# A nanobody against the UPF0102 protein A2955_03275

The surface this nanobody covers has two parts: a helical stretch at the target's N-terminus, bearing aromatic, aliphatic and polar side chains, and a pair of strands joined by a short loop near its C-terminus. The target is the UPF0102 protein A2955_03275 from Candidatus Woesebacteria, possibly a single domain of it. All structures and binding effects here are inferred by computation, not observed.

Target sequence: MQKKKFGDWGEELAANLLTKRGYKILDKKFSCKLGEIDIIAIDPSTGSEPVGTLVFVEVKSRYSQKYGKPEEAVTPRKLTHIKRTAQYYLRSHRDLPKKLRIDVVAIEKDERGNITAKIIKVV

Starting nanobody: QVQLVETGGGLVQPGGSLRLSCAASGFTFSSSYMGWARQVPGKGLEWVSYILLSGSTLYQDSVKGRFTISRDNAKSTVYLQMNSLKPEDTAVYYCATIKDTSSLTPENASWGQGTQVTVSS

Folding the sequences together gives this model.
């Protein structure tokens, strides 16, 4: 119960962080028969015309240090699932940036309740 | 200038309840993360609860089910309802607002002056 609640809370924190960093959130918790993507957004600071990069975001949440850091890399299996789900998203949406990227938002919580979050551009 | 003023602390017997209030000014309250932390005697500062802009909450395990954080954006006030209080809850309780969403840590927060909560027979 608390682990699931921290994960959901973490996804909201990630969306707020991305927005504060200038990303435009398009969808949250996008799901289809091929898989799920935590956040879909536009990063207007990169890419070409039309403005920006279409970003598929994986949110990873862990207790820090004591249980290891959140895995910042996307595993090959997870990358494949994200790519499949992204292609499905692209077929059902128009006028999106042509440059694509996968980001991770890594969230760590320590035993005193301190929380850190960072955006990692994977590709 | 950010100002946070905590009230509602005091002396209470084990099993009792208190409601802390934190009146905020000097910033856009409705767009700010809020939290409560406590300084337990002989220990460092620890976060008790966070509340996000959406009203989503997170609690320290030791207070889950006993404490409830809430906010009233119209009054620029955050609350901590503390039920079933235990001697180990004795601490100075601080209200905080957090400027940087990438780091919810003491150095990235603005703090009130604190209010003493003492749980003792």
């Amino acid at each position: 119960m608390q682990k699931k609640k921290f994960g959901d809370w973490g996804e909201e924190l990630a969306a707020n962080l991305l927005t504060k960093r200038g990303y435009k959130i398009l969808d949250k918790k996008f799901s289809c028969k091929l898989g799920e993507i935590d956040i879909i957004a536009i990063d207007p600071s990169t890419g070409s015309e039309p403005v920006g990069t279409l970003v598929f975001v994986e949110v990873k949440s862990r207790y820090s240090q004591k249980y290891g850091k959140p895995e910042e890399a996307v595993t090959p299996r997870k990358l494949t699932h994200i790519k499949r789900t992204a292609q499905y998203y692209l077929r059902s949406h128009r006028d999106l940036p042509k440059k694509l990227r996968i980001d991770v938002v890594a969230i760590e919580k320590d035993e005193r309740g301190n929380i850190t979050a960072k955006i990692i551009k994977v590709v | 200038q950010v100002q946070l003023v905590e009230t509602g602390g005091g002396l209470v017997q084990p099993g009792g309840s208190l409601r802390l209030s934190c009146a905020a000014s000097g910033f856009t309250f409705s767009s700010s993360y809020m939290g409560w932390a406590r300084q337990v005697p002989g220990k460092g500062l620890e976060w008790v609860s966070y509340i996000l802009l959406s009203g989503s909450t997170l609690y320290q395990d030791s207070v889950k089910g006993r404490f409830t954080i809430s906010r009233d954006n119209a009054k620029s006030t955050v609350y901590l309802q503390m039920n079933s209080l235990k001697p180990e809850d004795t601490a100075v309780y601080y209200c905080a607002t957090i400027k940087d969403t990438s780091s919810l840590t003491p150095e990235n927060a603005s703090w009130g002056q604190g209010t003493q909560v003492t749980v003792s027979s």

Numbering runs sequentially along each chain and follows no antibody scheme. At the start, the binder's CDR2 lies against target Trp9 and Glu12, its CDR3 pairs backbone to backbone with target Ile115 and Ala117, and its framework holds target residues 112 to 114. All mutations are in the binder. Each variant is built on and compared with the reference, the best design up to that point.

## CDR2 and CDR3 across helix and strand

For S54N/L104S, the predicted call is binding greatly weakened relative to the reference. Binder Ser54 originally hydrogen-bonds to target Glu12, while binder Leu104 rests against target Trp9 and Ile115 and shares a backbone hydrogen bond with the latter. The variant yields no reliable bound arrangement, so its contacts cannot be read. Serine plausibly leaves a hydrophobic site underfilled, but either mutation could be responsible.

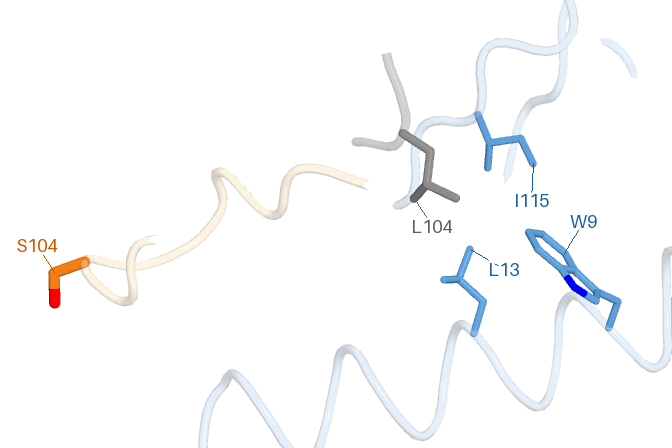
L104S, with the variant overlaid on the earlier design's pose, shows the old side chain in gray, the new one in orange and target Trp9, Leu13 and Ile115 in blue. In every panel, a dashed line is a polar contact in that particular model; the discussion ignores those that don't recur across predictions.

Binding with T101I is predicted to improve. In CDR3, Thr101 only grazes target Leu13, Asn16, Leu17, Lys20 and Ala117, whereas isoleucine settles against Leu13, Asn16 and Leu17. Trading a hydroxyl for more hydrocarbon probably suits this leucine-rich patch. The gain comes even though binder Tyr33 loses contact with target Leu13, and binder Ser54 and Ser56 lose their hydrogen bonds to target Glu12. T101I is carried into the reference.

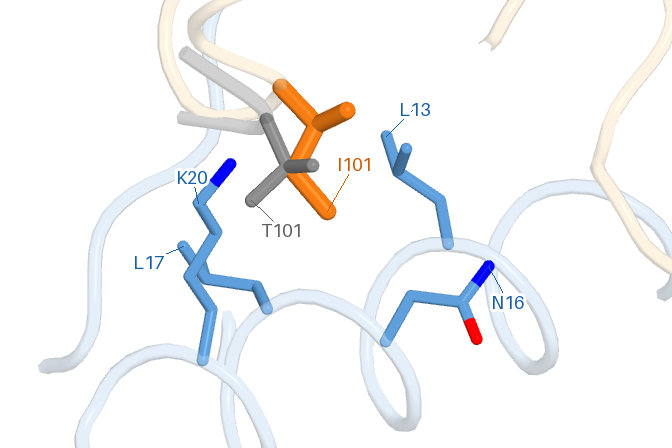
T101I is shown beside target Leu13, Asn16, Leu17 and Lys20.

T57W makes predicted binding weaker. Thr57 in CDR2 just brushes target Trp9, and the tryptophan reaches target Met1. Binder Ser54 also regains its bond to target Glu12, and binder Ser56 meets target Lys4. These additions do not explain the decline, though a contact with a possibly mobile chain end may be worth little.

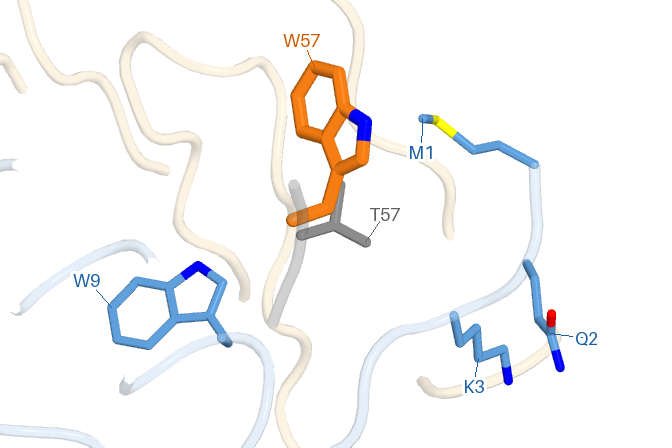
T57W is shown with target Met1, Gln2, Lys3 and Trp9.

For S102H, the computed call is weakened binding. Histidine keeps the backbone hydrogen bond between this CDR3 position and target Ala117, and adds contact with target Leu17. No lost interaction accounts for the result; a bulky, polar ring may simply sit less comfortably here than serine.

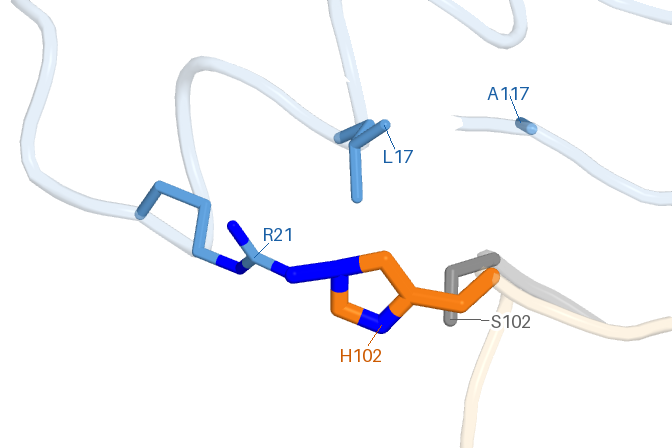
S102H is shown near target Leu17, Arg21 and Ala117.

Binding with T57V/L58F is expected to worsen sharply. In CDR2, Val57 skims target Trp9 just as threonine does. Phe58 retains leucine's contacts with target Phe6 and Trp9 and extends to Lys109, while binder Leu52 loses target Leu13. A rigid ring might crowd the target's aromatics, or the hydroxyl at 57 might matter, but the pair does not separate these possibilities.

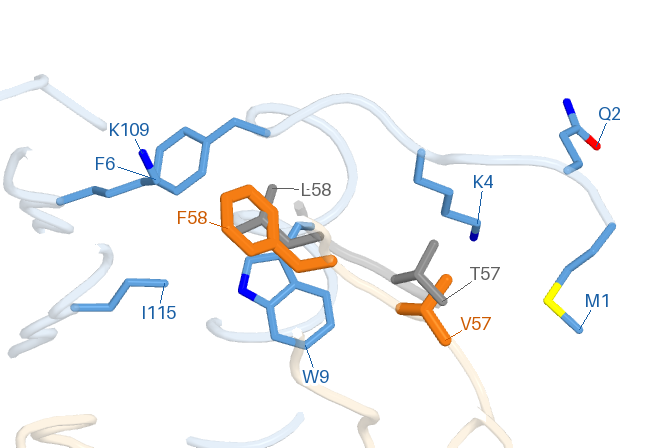
T57V/L58F is shown with target Met1, Gln2, Lys4, Phe6, Trp9, Lys109 and Ile115.

## Around target Trp9, Asn16 and Ile115

S102G/L104F makes predicted binding little different, so the reference stays. Both positions keep their backbone bonds to target Ala117 and Ile115. Phe104 touches target Trp9 as well as Ile115, where the reference's leucine now engages only Ile115. Binder Tyr33 regains target Leu13, and binder Ser54 and Ser56 bond to target Glu12 again. Against that, binder Ile101 loses target Leu13 and binder Thr105 loses target Asn114. The gains and losses may roughly cancel.

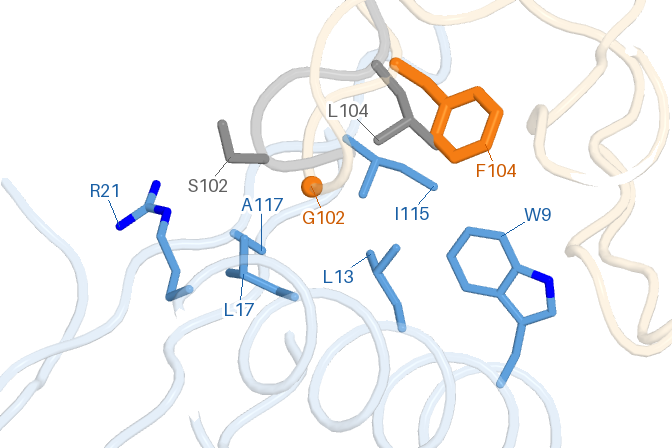
S102G/L104F is shown among target Trp9, Leu13, Leu17, Arg21, Ile115 and Ala117.

For L104Q, the predicted call is binding greatly weakened. Glutamine preserves both the backbone bond and the side-chain contact with target Ile115, so the contact pattern alone offers no explanation. The likely cost is a polar amide in hydrophobic surroundings. This single mutation agrees with the poor showing of the Ser104 variant and the tolerance of the Phe104 variant.

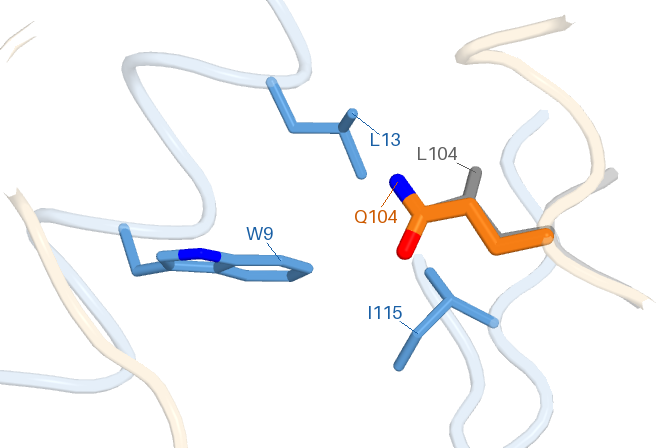
L104Q is shown beside target Trp9, Leu13 and Ile115.

Binding with L53Y/L104I is predicted to improve. Leu53 in CDR2 has no consistent target contact, whereas tyrosine both leans against target Asn16 and hydrogen-bonds to it. Ile104 keeps leucine's backbone bond and packing with target Ile115, and binder Ser102 gains contact with target Leu17. Tyrosine offers a ring and a hydroxyl to a polar partner, and beta-branched isoleucine generally suits a strand. Neither is tested alone, so the credit stays with the pair, and both enter the reference.

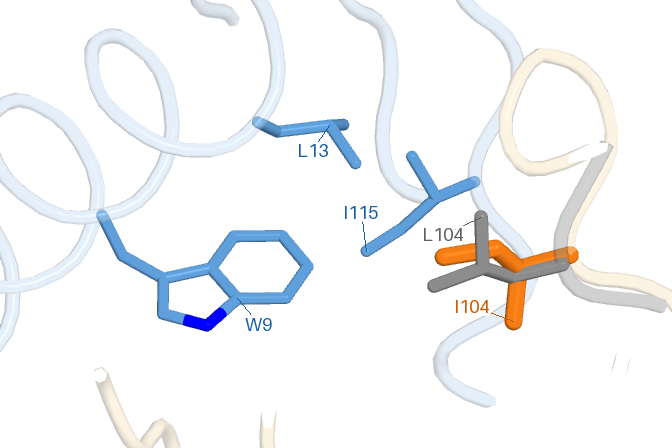
L104I is shown with target Trp9, Leu13 and Ile115.

## Edges of the two loops and the base of CDR2

T57S makes no appreciable difference to predicted binding. In the current reference, Thr57 hydrogen-bonds through its backbone to target Lys5; serine only skirts target Lys5 and Trp9. Binder Leu52 also loses target Leu13, and binder Tyr53 loses its hydrogen bond to target Asn16. These interactions appear dispensable here, and the reference keeps threonine.

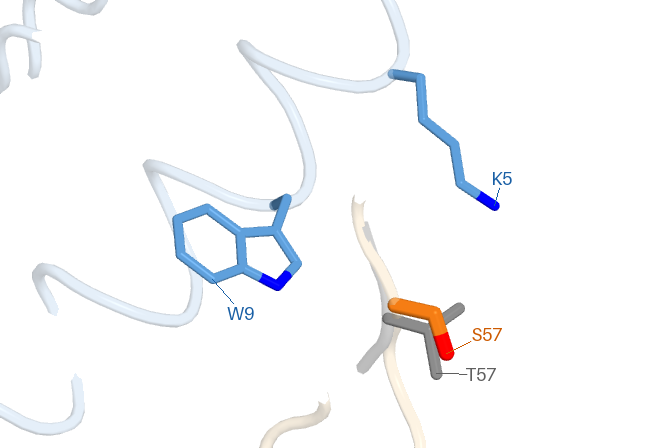
T57S is shown near target Lys5 and Trp9.

For S103L, the computed call is essentially unchanged binding, and the mutation is not kept. Ser103 in CDR3 is only marginally in contact with target Ile115, and leucine is equally marginal with Ile115 and Thr116. Binder Ser102 gains packing against target Ala117. The side chain at 103 probably points away from any surface it could usefully cover.

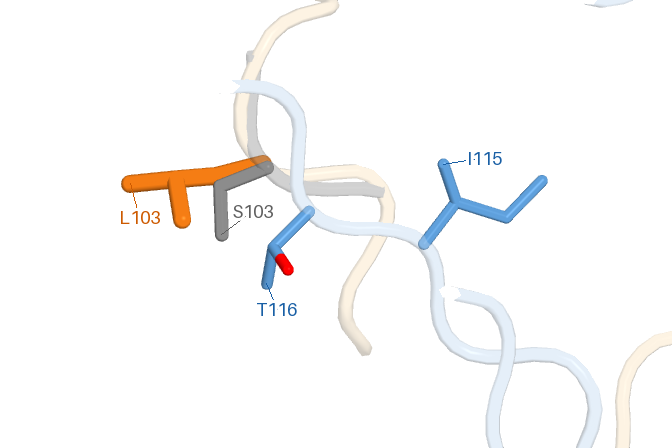
S103L is shown alongside target Ile115 and Thr116.

Binding with Y50F is predicted to hold. The ring at this CDR2 position still lies against target Trp9 and Ile115, but the hydrogen bond to the backbone of target Gly113 goes with the hydroxyl. Binder Tyr33 replaces binder Leu52 at target Leu13, binder Ser56 bonds to target Glu12, and binder Ile101 reaches target Lys20. The hydroxyl seems unnecessary, or its loss is offset. The reference retains tyrosine.

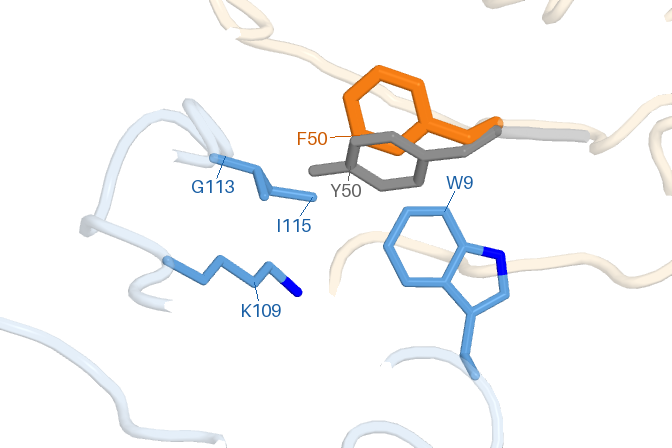
Y50F is shown with target Trp9, Lys109, Gly113 and Ile115.

## CDR3 from target Arg21 to the strand

S102Y/T105V makes predicted binding weaker. Tyr102 keeps serine's contact with target Leu17 and backbone bond to Ala117, adds packing with target Ile119, and hydrogen-bonds to target Arg21 and the Leu17 backbone. Val105 touches target Asn114 as threonine does. Binder Tyr33, Tyr50 and Ser56 also gain contacts, while binder Ile101 loses target Leu13. The richer contact pattern does not explain the decline. Together with S102H, it suggests that rings suit position 102 poorly, although T105V may contribute.

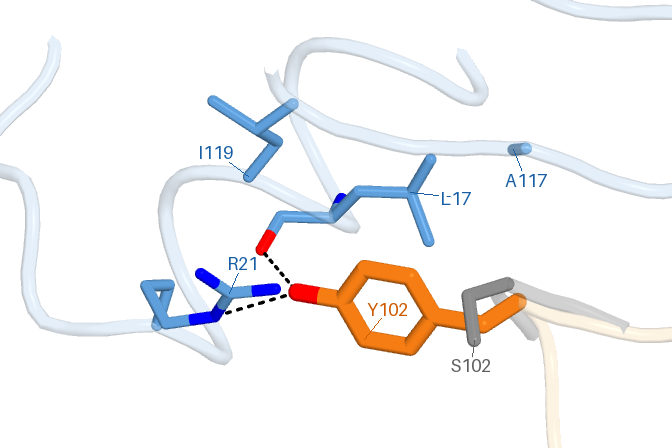
S102Y is shown among target Leu17, Arg21, Ala117 and Ile119.

For D100G, the predicted call is weakened binding. Binder Asp100 only grazes target Arg21, and glycine has no lasting contact. Binder Tyr53 loses its bond to target Asn16, while binder Ile101 and Ser102 lose target Leu13 and Leu17, respectively. New contacts with target Leu13, Glu12 and Lys20, from binder Tyr33, Ser56 and Ile101, evidently do not compensate. Glycine may make CDR3 too flexible to position its neighbors well.

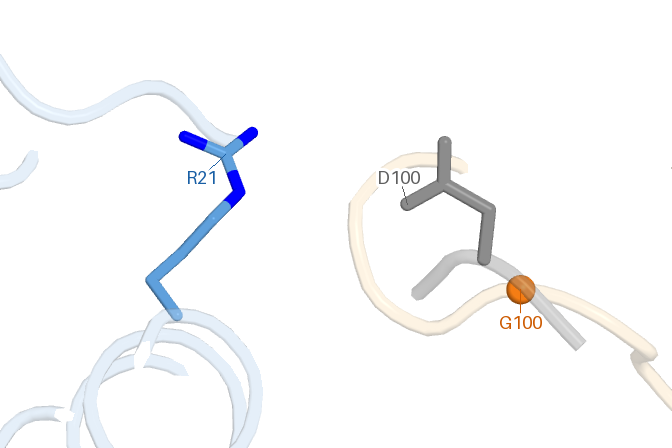
D100G is shown near target Arg21.

Binding with S103N is expected to hold, leaving the reference as it is. Binder Asn103 brushes target Ile115 and Thr116, hardly more than serine's slight contact with Ile115. With polar and hydrophobic replacements both neutral, this side chain appears to contribute little.

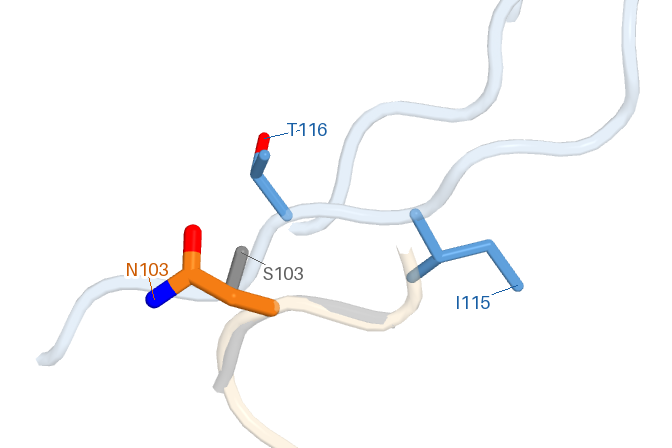
S103N is shown alongside target Ile115 and Thr116.

D100V makes predicted binding about the same and is not adopted. Valine gives up aspartate's faint contact with target Arg21. Binder Tyr33 takes over target Leu13 from binder Leu52, binder Tyr50 reaches target Lys109, and binder Ile101 reaches target Lys20. Because valine also removes the negative charge, the penalty for glycine more likely reflects backbone freedom than a lost attraction to Arg21.

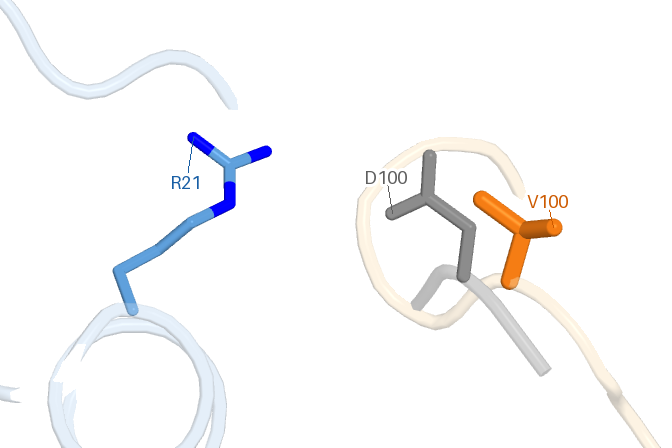
D100V is shown near target Arg21.

## The whole interface

The best design carries L53Y, T101I and L104I. Its predicted binding is far better than that of the start, and its interface is modelled with confidence.

Final nanobody: QVQLVETGGGLVQPGGSLRLSCAASGFTFSSSYMGWARQVPGKGLEWVSYILYSGSTLYQDSVKGRFTISRDNAKSTVYLQMNSLKPEDTAVYYCATIKDISSITPENASWGQGTQVTVSS

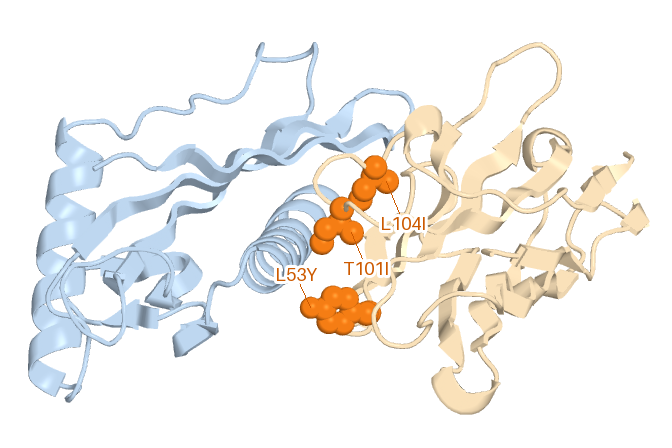
The final complex shows the target in pale blue and the binder in pale orange, with side chains that differ from the start as orange spheres.

The predictions favor a CDR3 that pairs its backbone with target Ile115 and Ala117 and supplies hydrophobic side chains on either side. Binder position 101 does better with isoleucine than threonine against target Leu13, Asn16 and Leu17, the only gain traced to a single mutation. Position 104 favors a nonpolar residue against target Ile115, with isoleucine in the best design. Position 102 seems best kept small, while 103 accepts varied chemistry.

In CDR2, the favored model places an aromatic ring at binder position 50, with Leu52 and Leu58, around target Trp9, and sets binder Tyr53 against target Asn16. Threonine or serine serves at 57. Framework Leu45, Glu46 and Trp47 hold target residues 112 to 114, though no variant tests them.

The predictions argue against polar side chains at binder position 104, rings at 102, glycine at 100, tryptophan at 57 and the T57V/L58F combination. Extra contacts alone are a poor guide on this surface, since several variants gain them and still decline in predicted binding.